Q: How does a binder grip a site where hydrophobic strand residues lie beside helices rich in charged side chains? The target is the quinol monooxygenase YgiN from Actinomycetes, and the binder is a nanobody.

Target: MFALVVRFNLTDDDAAARFDALVADLLPQIAAHEPGTLTYAVHTVHDAPLSRLFYESYRDRDAHAEHERQPHTAHFLQAKDALLVDARVEFLTPTGSGT

Starting nanobody: QVQLQESGGGLVQPGSSLRLSCAASGFSFRLYAMHWVRQAPGKGPEWVSSILFDGSEKNYATSVKGRFSISRDNPSKTLYLQMNSLRPEDSAVYYCARGFQFSLEFREDDFKYRGQGTQVTVSS

Predicted complex (target, then binder):
Amino acid sequence: MFALVVRFNLTDDDAAARFDALVADLLPQIAAHEPGTLTYAVHTVHDAPLSRLFYESYRDRDAHAEHERQPHTAHFLQAKDALLVDARVEFLTPTGSGT
Amino acid sequence: QVQLQESGGGLVQPGSSLRLSCAASGFSFRLYAMHWVRQAPGKGPEWVSSILFDGSEKNYATSVKGRFSISRDNPSKTLYLQMNSLRPEDSAVYYCARGFQFSLEFREDDFKYRGQGTQVTVSS
């Protein structure tokens, strides 16, 4: 399994609204076309209204690469670039699950 | 449009050092992983090194580990490769390539986003 967390910090409220619209377009395409994407979960962050946190998991690294090559992903990644102050990525190794 | 321009190559003797630079424009450089790839005459492209968008992770091919160092300066949109202890087998055209935003993995398809290359020749 290949997993990561991404935190996006957005420039202002307008950028955040545009970012959320891009995510709303993206998520159904992931669900419809990416059997190798196991989890793709997007969150707001308490006390940080200009931040979004993504938790992503994939069957393996090849599934993650396939996700990044999808037309819907390429569009999202390109369109979001102007909306960000910065981004932070952390790659994860599972150590256990209570379910 | 993605534009990448490599520089800093040259003809040097074995054991020498060179520093390659890659100037980037036409995309949000600070958000993309970057790669160095080299190609010797009559051979396919060989991955050399990768760096994550924020510089927090770096990877190297076994053949260059300990001799080469990748770095980036996001404010100036510049990628670097410091090459120490150069060997004749390091002779190639060196390219920088734009990768994925959140993966260090180089795939040959990423090679389409590269510059013109800079020639490194190591001979006695």

A: Every structure and outcome here is computed, with no binding measurements behind it. Numbering runs sequentially along each chain, without an antibody scheme. Initially, the binder's CDR3 reaches both hydrophobic and charged residues, CDR1 lies by target Asp81, and CDR2 covers the strand around target Val89. Each round alters the parent, meaning the best binder so far.

Q: Would the S28T/S103H/E105D/R107Q variant bind less well than the parent?

A: Yes, less well, by prediction. In CDR3, Arg107 forms a salt bridge with target Asp62 that neutral glutamine cannot keep, while Asp105 retains a negative charge where Glu105 sits near that same acid. The variant has no reliable pose, and none of the four substitutions can be singled out.

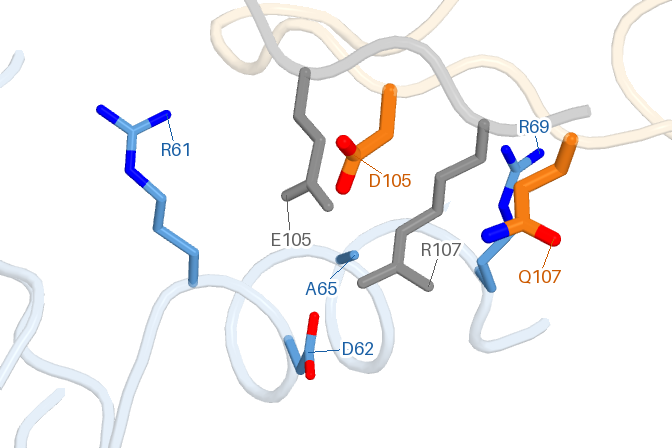
R107Q and E105D near target Asp62 and Arg69, with old side chains gray, new ones orange and target residues blue. In every panel, a dashed line is a polar contact in that particular model; the text follows the consensus of the predictions, so the two can differ.

Q: Tell me what S103T does to affinity.

A: It lowers predicted affinity. The binder's Ser103 only grazes target His64 and Glu68. Threonine's extra methyl may crowd this arrangement of CDR3, but the variant's placement is too uncertain to show that.

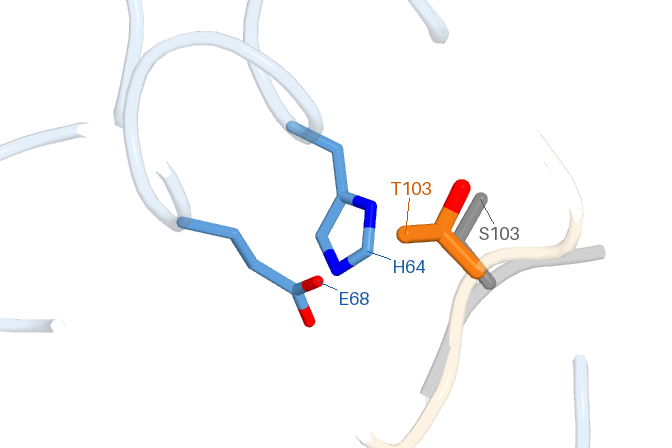
S103T beside target His64 and Glu68.

Q: Quick check on Y32F/L52F/R107H/D110G: gain, loss, or wash?

A: A large predicted loss. The binder's Arg107 and Asp110 pair with target Asp62 and Arg69, respectively. Mostly neutral histidine and side-chain-free glycine would give up both salt bridges, though the other two substitutions may contribute, and no dependable pose emerges.

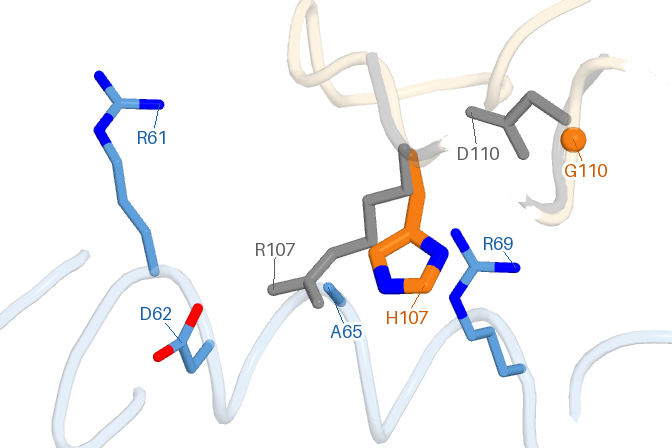
R107H and D110G, laid onto the parent's pose, near target Asp62 and Arg69.

Q: Describe how F53M binds compared with the parent.

A: More weakly, in the model. Phe53 in CDR2 rests against target Ala87, Arg88 and Val89. A flat ring plausibly covers this strand better than flexible methionine, whose own contacts are unresolved.

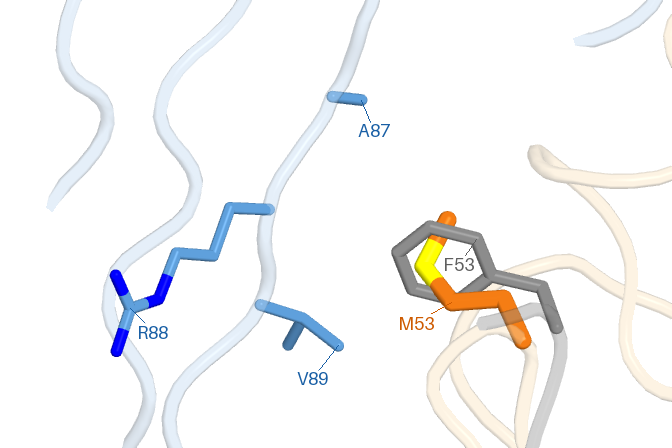
F53M by target Ala87, Arg88 and Val89.

Q: Would S28G/R30S/Q101N/S103T bind any differently?

A: Yes, it is predicted to bind far more weakly. The binder's Arg30 hydrogen-bonds to the backbone of target Leu84 and Val85, and its Gln101 to target Lys80 and Asp81. Shorter side chains may fall short of these partners, although the new geometry is uncertain and S103T already costs something alone.

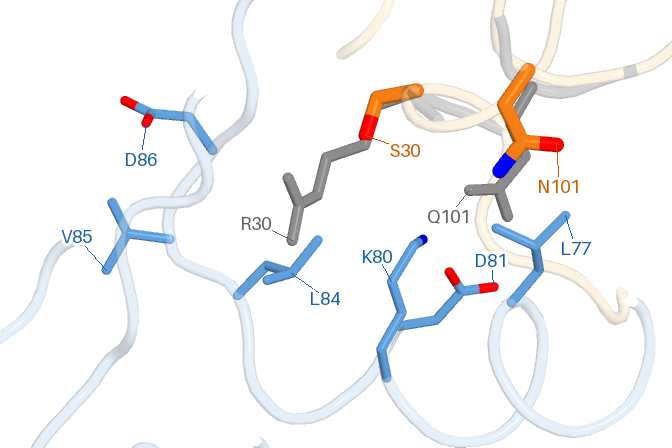
Q101N and R30S, laid onto the parent's pose, near target Lys80, Asp81, Leu84 and Val85.

Q: Would F102L/S103T bind less well than the parent?

A: Yes, far less well, as computed. The binder's Phe102 nestles among target Val6, Phe8, Leu77, Lys80 and Val89. With the neighboring loop residues as they are, smaller leucine may underfill this largely hydrophobic pocket, but there is no trustworthy pose to confirm it.

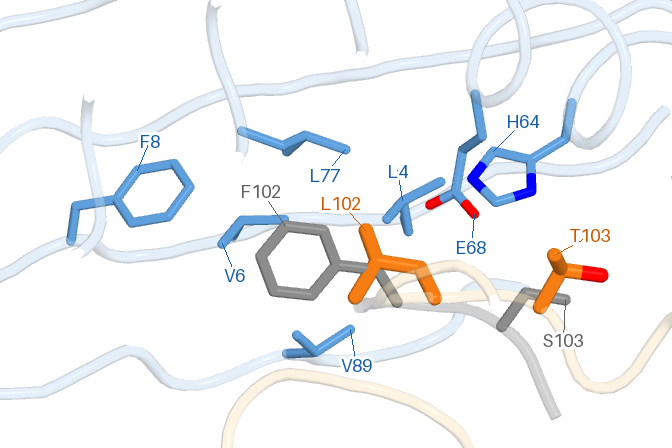
F102L and S103T with target Val6, Phe8, Glu68, Leu77 and Val89.

Q: What does D109Y do to affinity?

A: It sharply lowers modelled affinity. Asp109 in CDR3 makes a salt bridge with target Arg69. Tyrosine removes the charge and adds bulk, either of which might explain why the binder finds no clear placement.

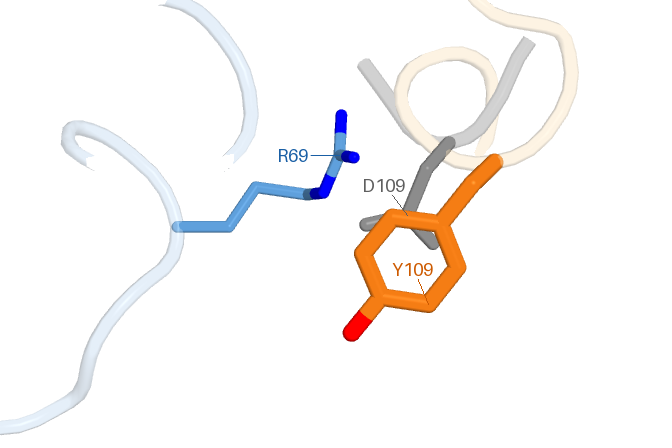
D109Y beside target Arg69.

Q: Is Y32N/L52Y/F100N/D110W a gain, a loss, or a wash?

A: A large computed loss. The binder's Leu52 contacts target Phe91, its Phe100 lies against target Glu68 and Arg69, and its Asp110 pairs with that arginine. Packing and charge change together, and without a settled pose their effects cannot be separated.

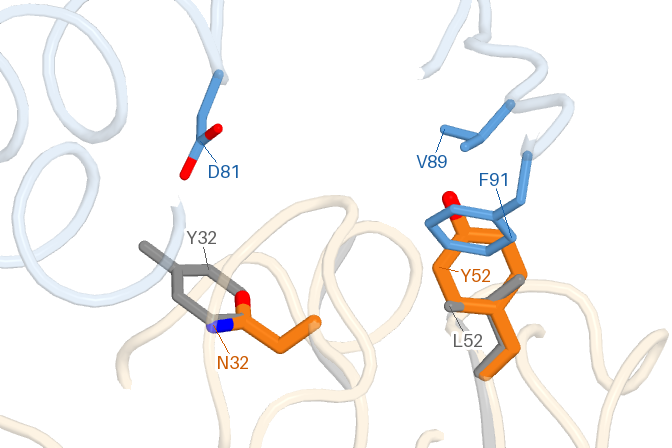
L52Y and Y32N, laid onto the parent's pose, near target Asp81, Val89 and Phe91.

Q: How does S28R compare with the parent?

A: It is expected to bind more weakly. Ser28 in CDR1 touches target Asp81, so a positive side chain looks chemically reasonable. Yet the variant has no convincing pose, and the parent's contacts do not explain the loss.

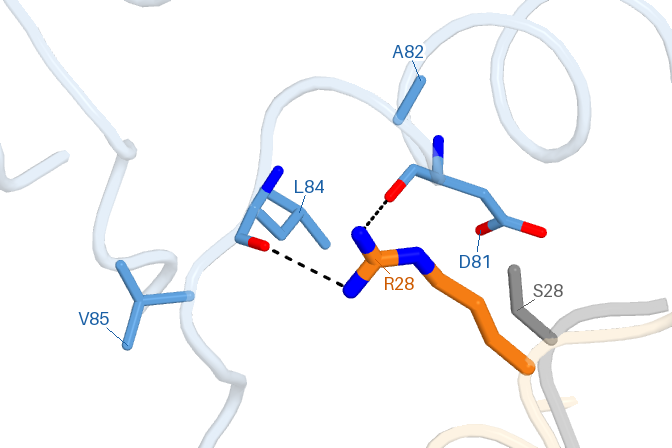
S28R near target Asp81, Ala82, Leu84 and Val85.

Q: Would S28Q/F53Y change binding?

A: Yes, predicted binding is much weaker. Glutamine lengthens the CDR1 side chain beside target Asp81, and tyrosine adds a hydroxyl to the CDR2 ring against target Ala87 to Val89. Burying that hydroxyl without a partner could be costly, though its position is unknown.

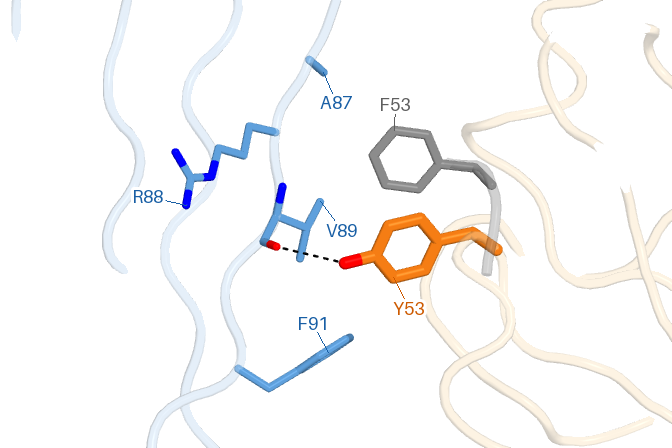
F53Y by target Ala87, Arg88, Val89 and Phe91.

Q: Would S28T/L31V/L52V/R107Y bind less well?

A: Yes, much less well, in the prediction. The binder's Leu31 leans on target Asp81 and Leu84, and its Leu52 on target Phe91. Valines shorten both, while Tyr107 cannot keep the salt bridge to target Asp62. All three loops may suffer, but their new contacts are undetermined.

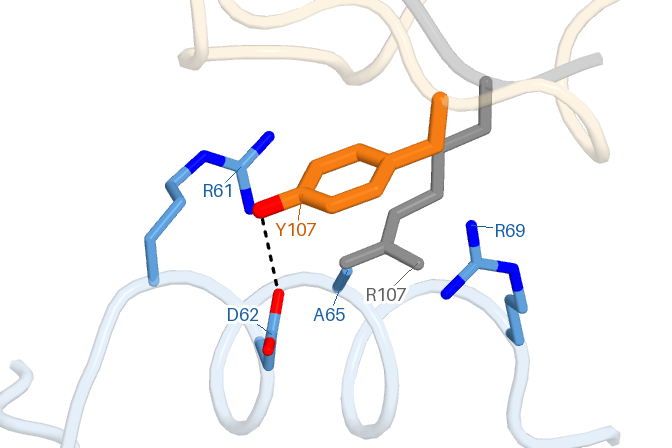
R107Y near target Arg61, Asp62, Ala65 and Arg69.

Q: Tell me what L31D/E105S does to affinity.

A: It lowers computed affinity greatly. Ser105 removes a binder charge near target Asp62, but Asp31 puts an acid where leucine meets target Asp81 and Leu84. Repulsion and lost packing may outweigh any relief, an inference from the parent's structure alone.

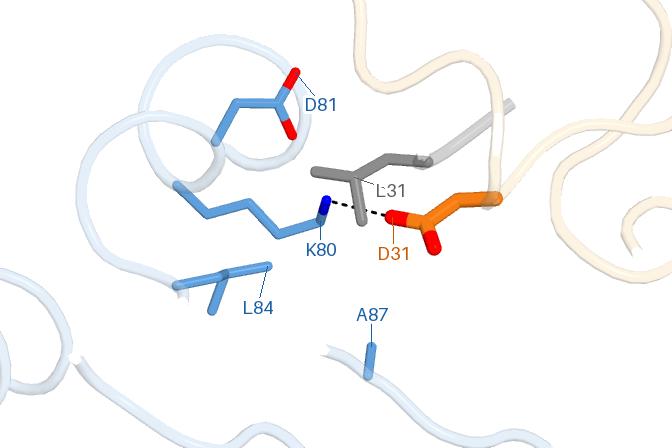
L31D near target Lys80, Asp81, Leu84 and Ala87.

Q: And R30L: gain, loss, or wash?

A: A predicted loss. Leucine's side chain cannot reproduce the hydrogen bonds from binder Arg30 to the backbone of target Leu84 and Val85. Those bonds seem useful in this parent, and the variant cannot be placed with confidence.

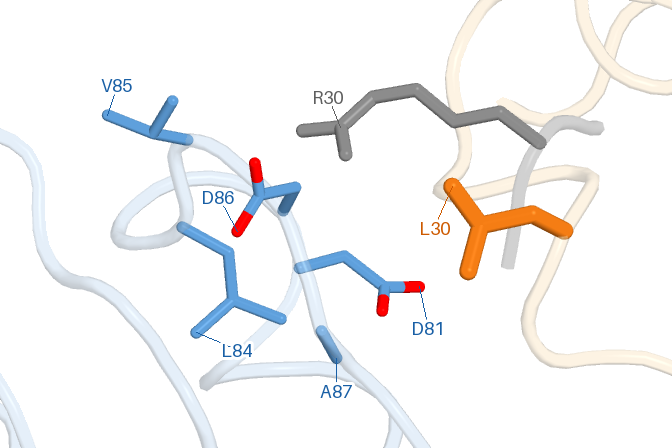
R30L near target Leu84, Val85 and Asp86.

Q: Describe how Y32N/F53Y binds relative to the parent.

A: Far more weakly, as modelled. The binder's Tyr32 only brushes target Asp81, but its ring might support the loops, and F53Y again alters the contact with the target strand. Neither substitution is tried alone, and no firm pose distinguishes them.

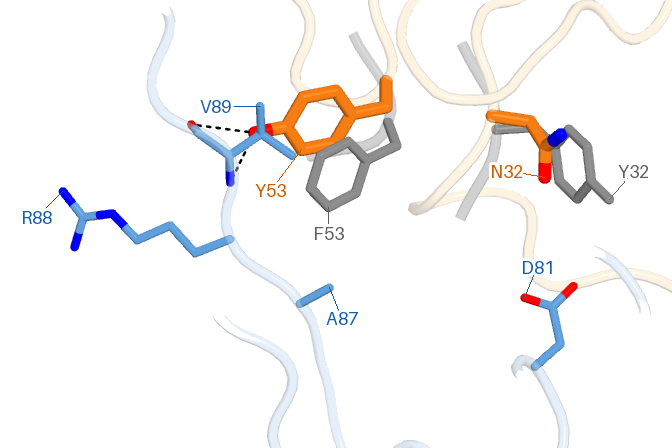
F53Y and Y32N with target Asp81, Ala87, Arg88 and Val89.

Q: Would Q101Y/F102N bind any differently?

A: Yes, far more weakly, by prediction. Tyrosine replaces the glutamine bonded to target Lys80 and Asp81, while small, polar asparagine replaces the ring against target Val6 and Phe8. Poor filling of the hydrophobic pocket is a plausible cause, though the bound arrangement is unclear.

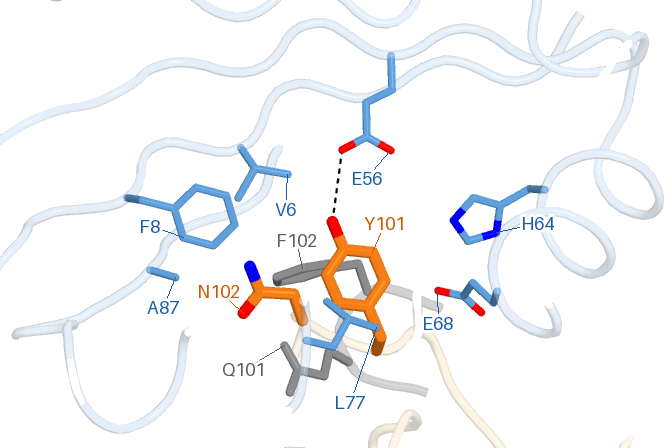
F102N and Q101Y with target Val6, Phe8, Glu68 and Leu77.

Q: Would R30Y/Q101L bind less well than the parent?

A: Yes, it is expected to bind far less well. Leucine cannot make binder Gln101's side-chain hydrogen bonds, and tyrosine is a poor mimic of binder Arg30 against the target backbone. Both changes may matter, with no reliable pose to judge by. The starting design remains the parent.

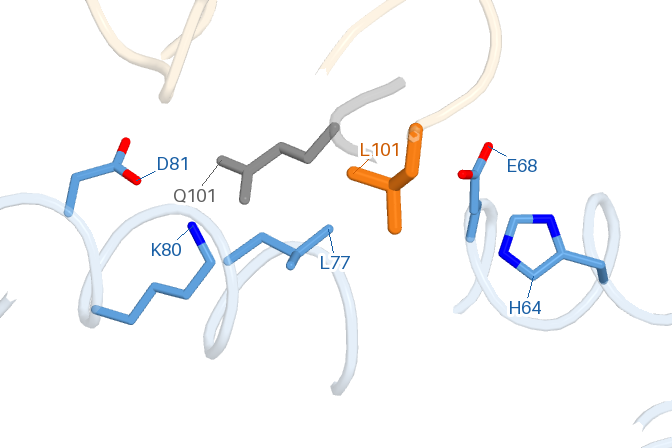
Q101L near target Leu77, Lys80 and Asp81.

Q: What does S28R/Q101Y/F102L/S103T do to affinity?

A: It raises predicted affinity, and this variant becomes the parent. Two binder residues now share the pocket that Phe102 occupies in the starting design: Tyr101 meets target Phe8 and Leu77, and Leu102 meets target Leu4 and Val89. The backbones of both, and of Thr103, hydrogen-bond to target Glu68. The binder's Arg28 bonds to the backbone of target Asp81, and its Glu105 gains a salt bridge and a backbone hydrogen bond with target Arg69.

In exchange, the binder loses Gln101's hydrogen bonds, Asp109's bridge to target Arg69, Arg30's bond to target Leu84 and Phe53's contact with target Ala87. Since S28R, S103T and F102L/S103T each fare worse separately, the substitutions appear to depend on one another, perhaps by reseating CDR3.

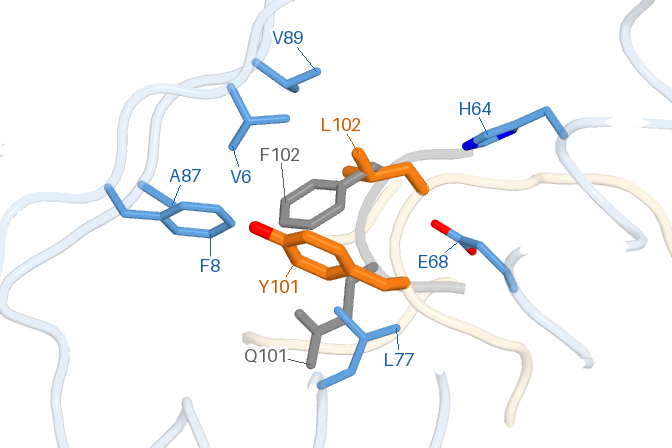
F102L and Q101Y with target Val6, Phe8, Glu68, Leu77 and Val89.

Q: Quick check on R30D: gain, loss, or wash?

A: A predicted gain, and it is carried forward. In this parent, binder Arg30 has no persistent target contact, and neither does its replacement. Nearby, the binder's Arg28 gains a hydrogen bond to the backbone of target Val85, and its Tyr32 touches and hydrogen-bonds to target Asp81. Its Glu57 leaves target Phe91, and its Glu105 loses the backbone bond to target Arg69. The benefit looks indirect, possibly because replacing a neighboring positive charge helps Arg28 settle.

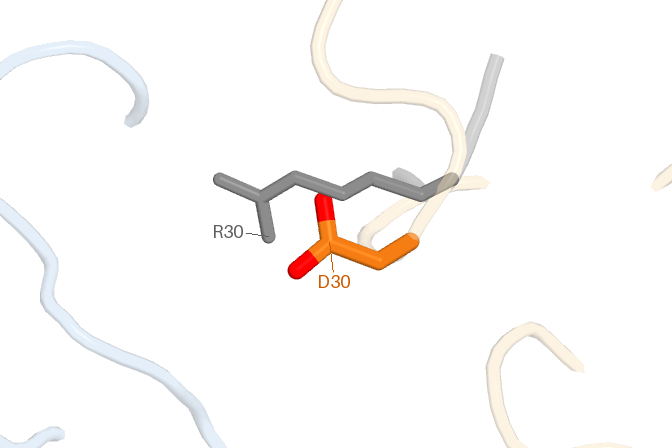
R30D, with no target residue close enough to be drawn.

Q: Describe how F100L/T103S binds compared with the parent.

A: More tightly, in the model, and both substitutions are kept. The binder's Leu100 lies against target Glu68 and Arg69 as phenylalanine does, so that contact needs no ring. Its Ser103 keeps the backbone bond to target Glu68 and the contact with target Ala65, but no longer packs against that glutamate. Its Tyr101 also loses a contact with target Val6. Smaller side chains may ease the fit against the helix, though the contacts do not establish why binding is predicted to improve.

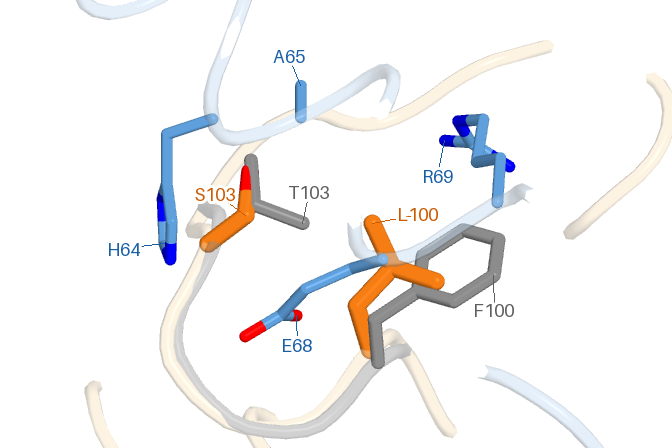
T103S and F100L with target His64, Ala65, Glu68 and Arg69.

Q: Which design comes out best overall?

A: This one, carrying S28R/R30D/F100L/Q101Y/F102L, with binder position 103 back to serine. It is predicted to bind far better than the start, with a confidently modelled interface.

Final nanobody: QVQLQESGGGLVQPGSSLRLSCAASGFRFDLYAMHWVRQAPGKGPEWVSSILFDGSEKNYATSVKGRFSISRDNPSKTLYLQMNSLRPEDSAVYYCARGLYLSLEFREDDFKYRGQGTQVTVSS

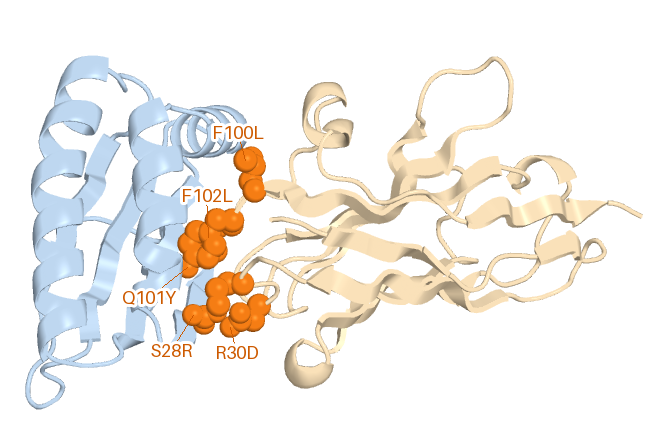
The whole final complex, with the target pale blue, the binder pale orange and side chains that differ from the start as orange spheres.

Q: What does this target want from a binder?

A: The predictions favor a CDR3 that combines hydrophobic packing with backbone hydrogen bonds. Aromatic Tyr101 and aliphatic Leu102 cover target Leu4, Phe8, Leu77 and Val89, flanked by Leu100 and a small Ser103, while the loop's backbone engages target Glu68. Complementary charges surround them: binder Glu105 and Asp110 pair with target Arg69, binder Arg107 with target Glu66, and binder Glu57 with target Arg61.

With that CDR3, they favor Arg28 in CDR1 reaching the backbone of target Asp81, Leu84 and Val85, Tyr32 bonding to target Asp81, and aspartate over arginine at binder position 30. The binder's Leu31, Leu52 and Phe53 supply nonpolar cover from target Leu84 to Phe91.

They disfavor methionine at binder position 53, and combinations that put an acid at 31, tyrosine at 53 or asparagine at 102, or that remove working salt bridges. These preferences depend on context: a substitution predicted to weaken binding alone can belong to a better design when other positions change with it.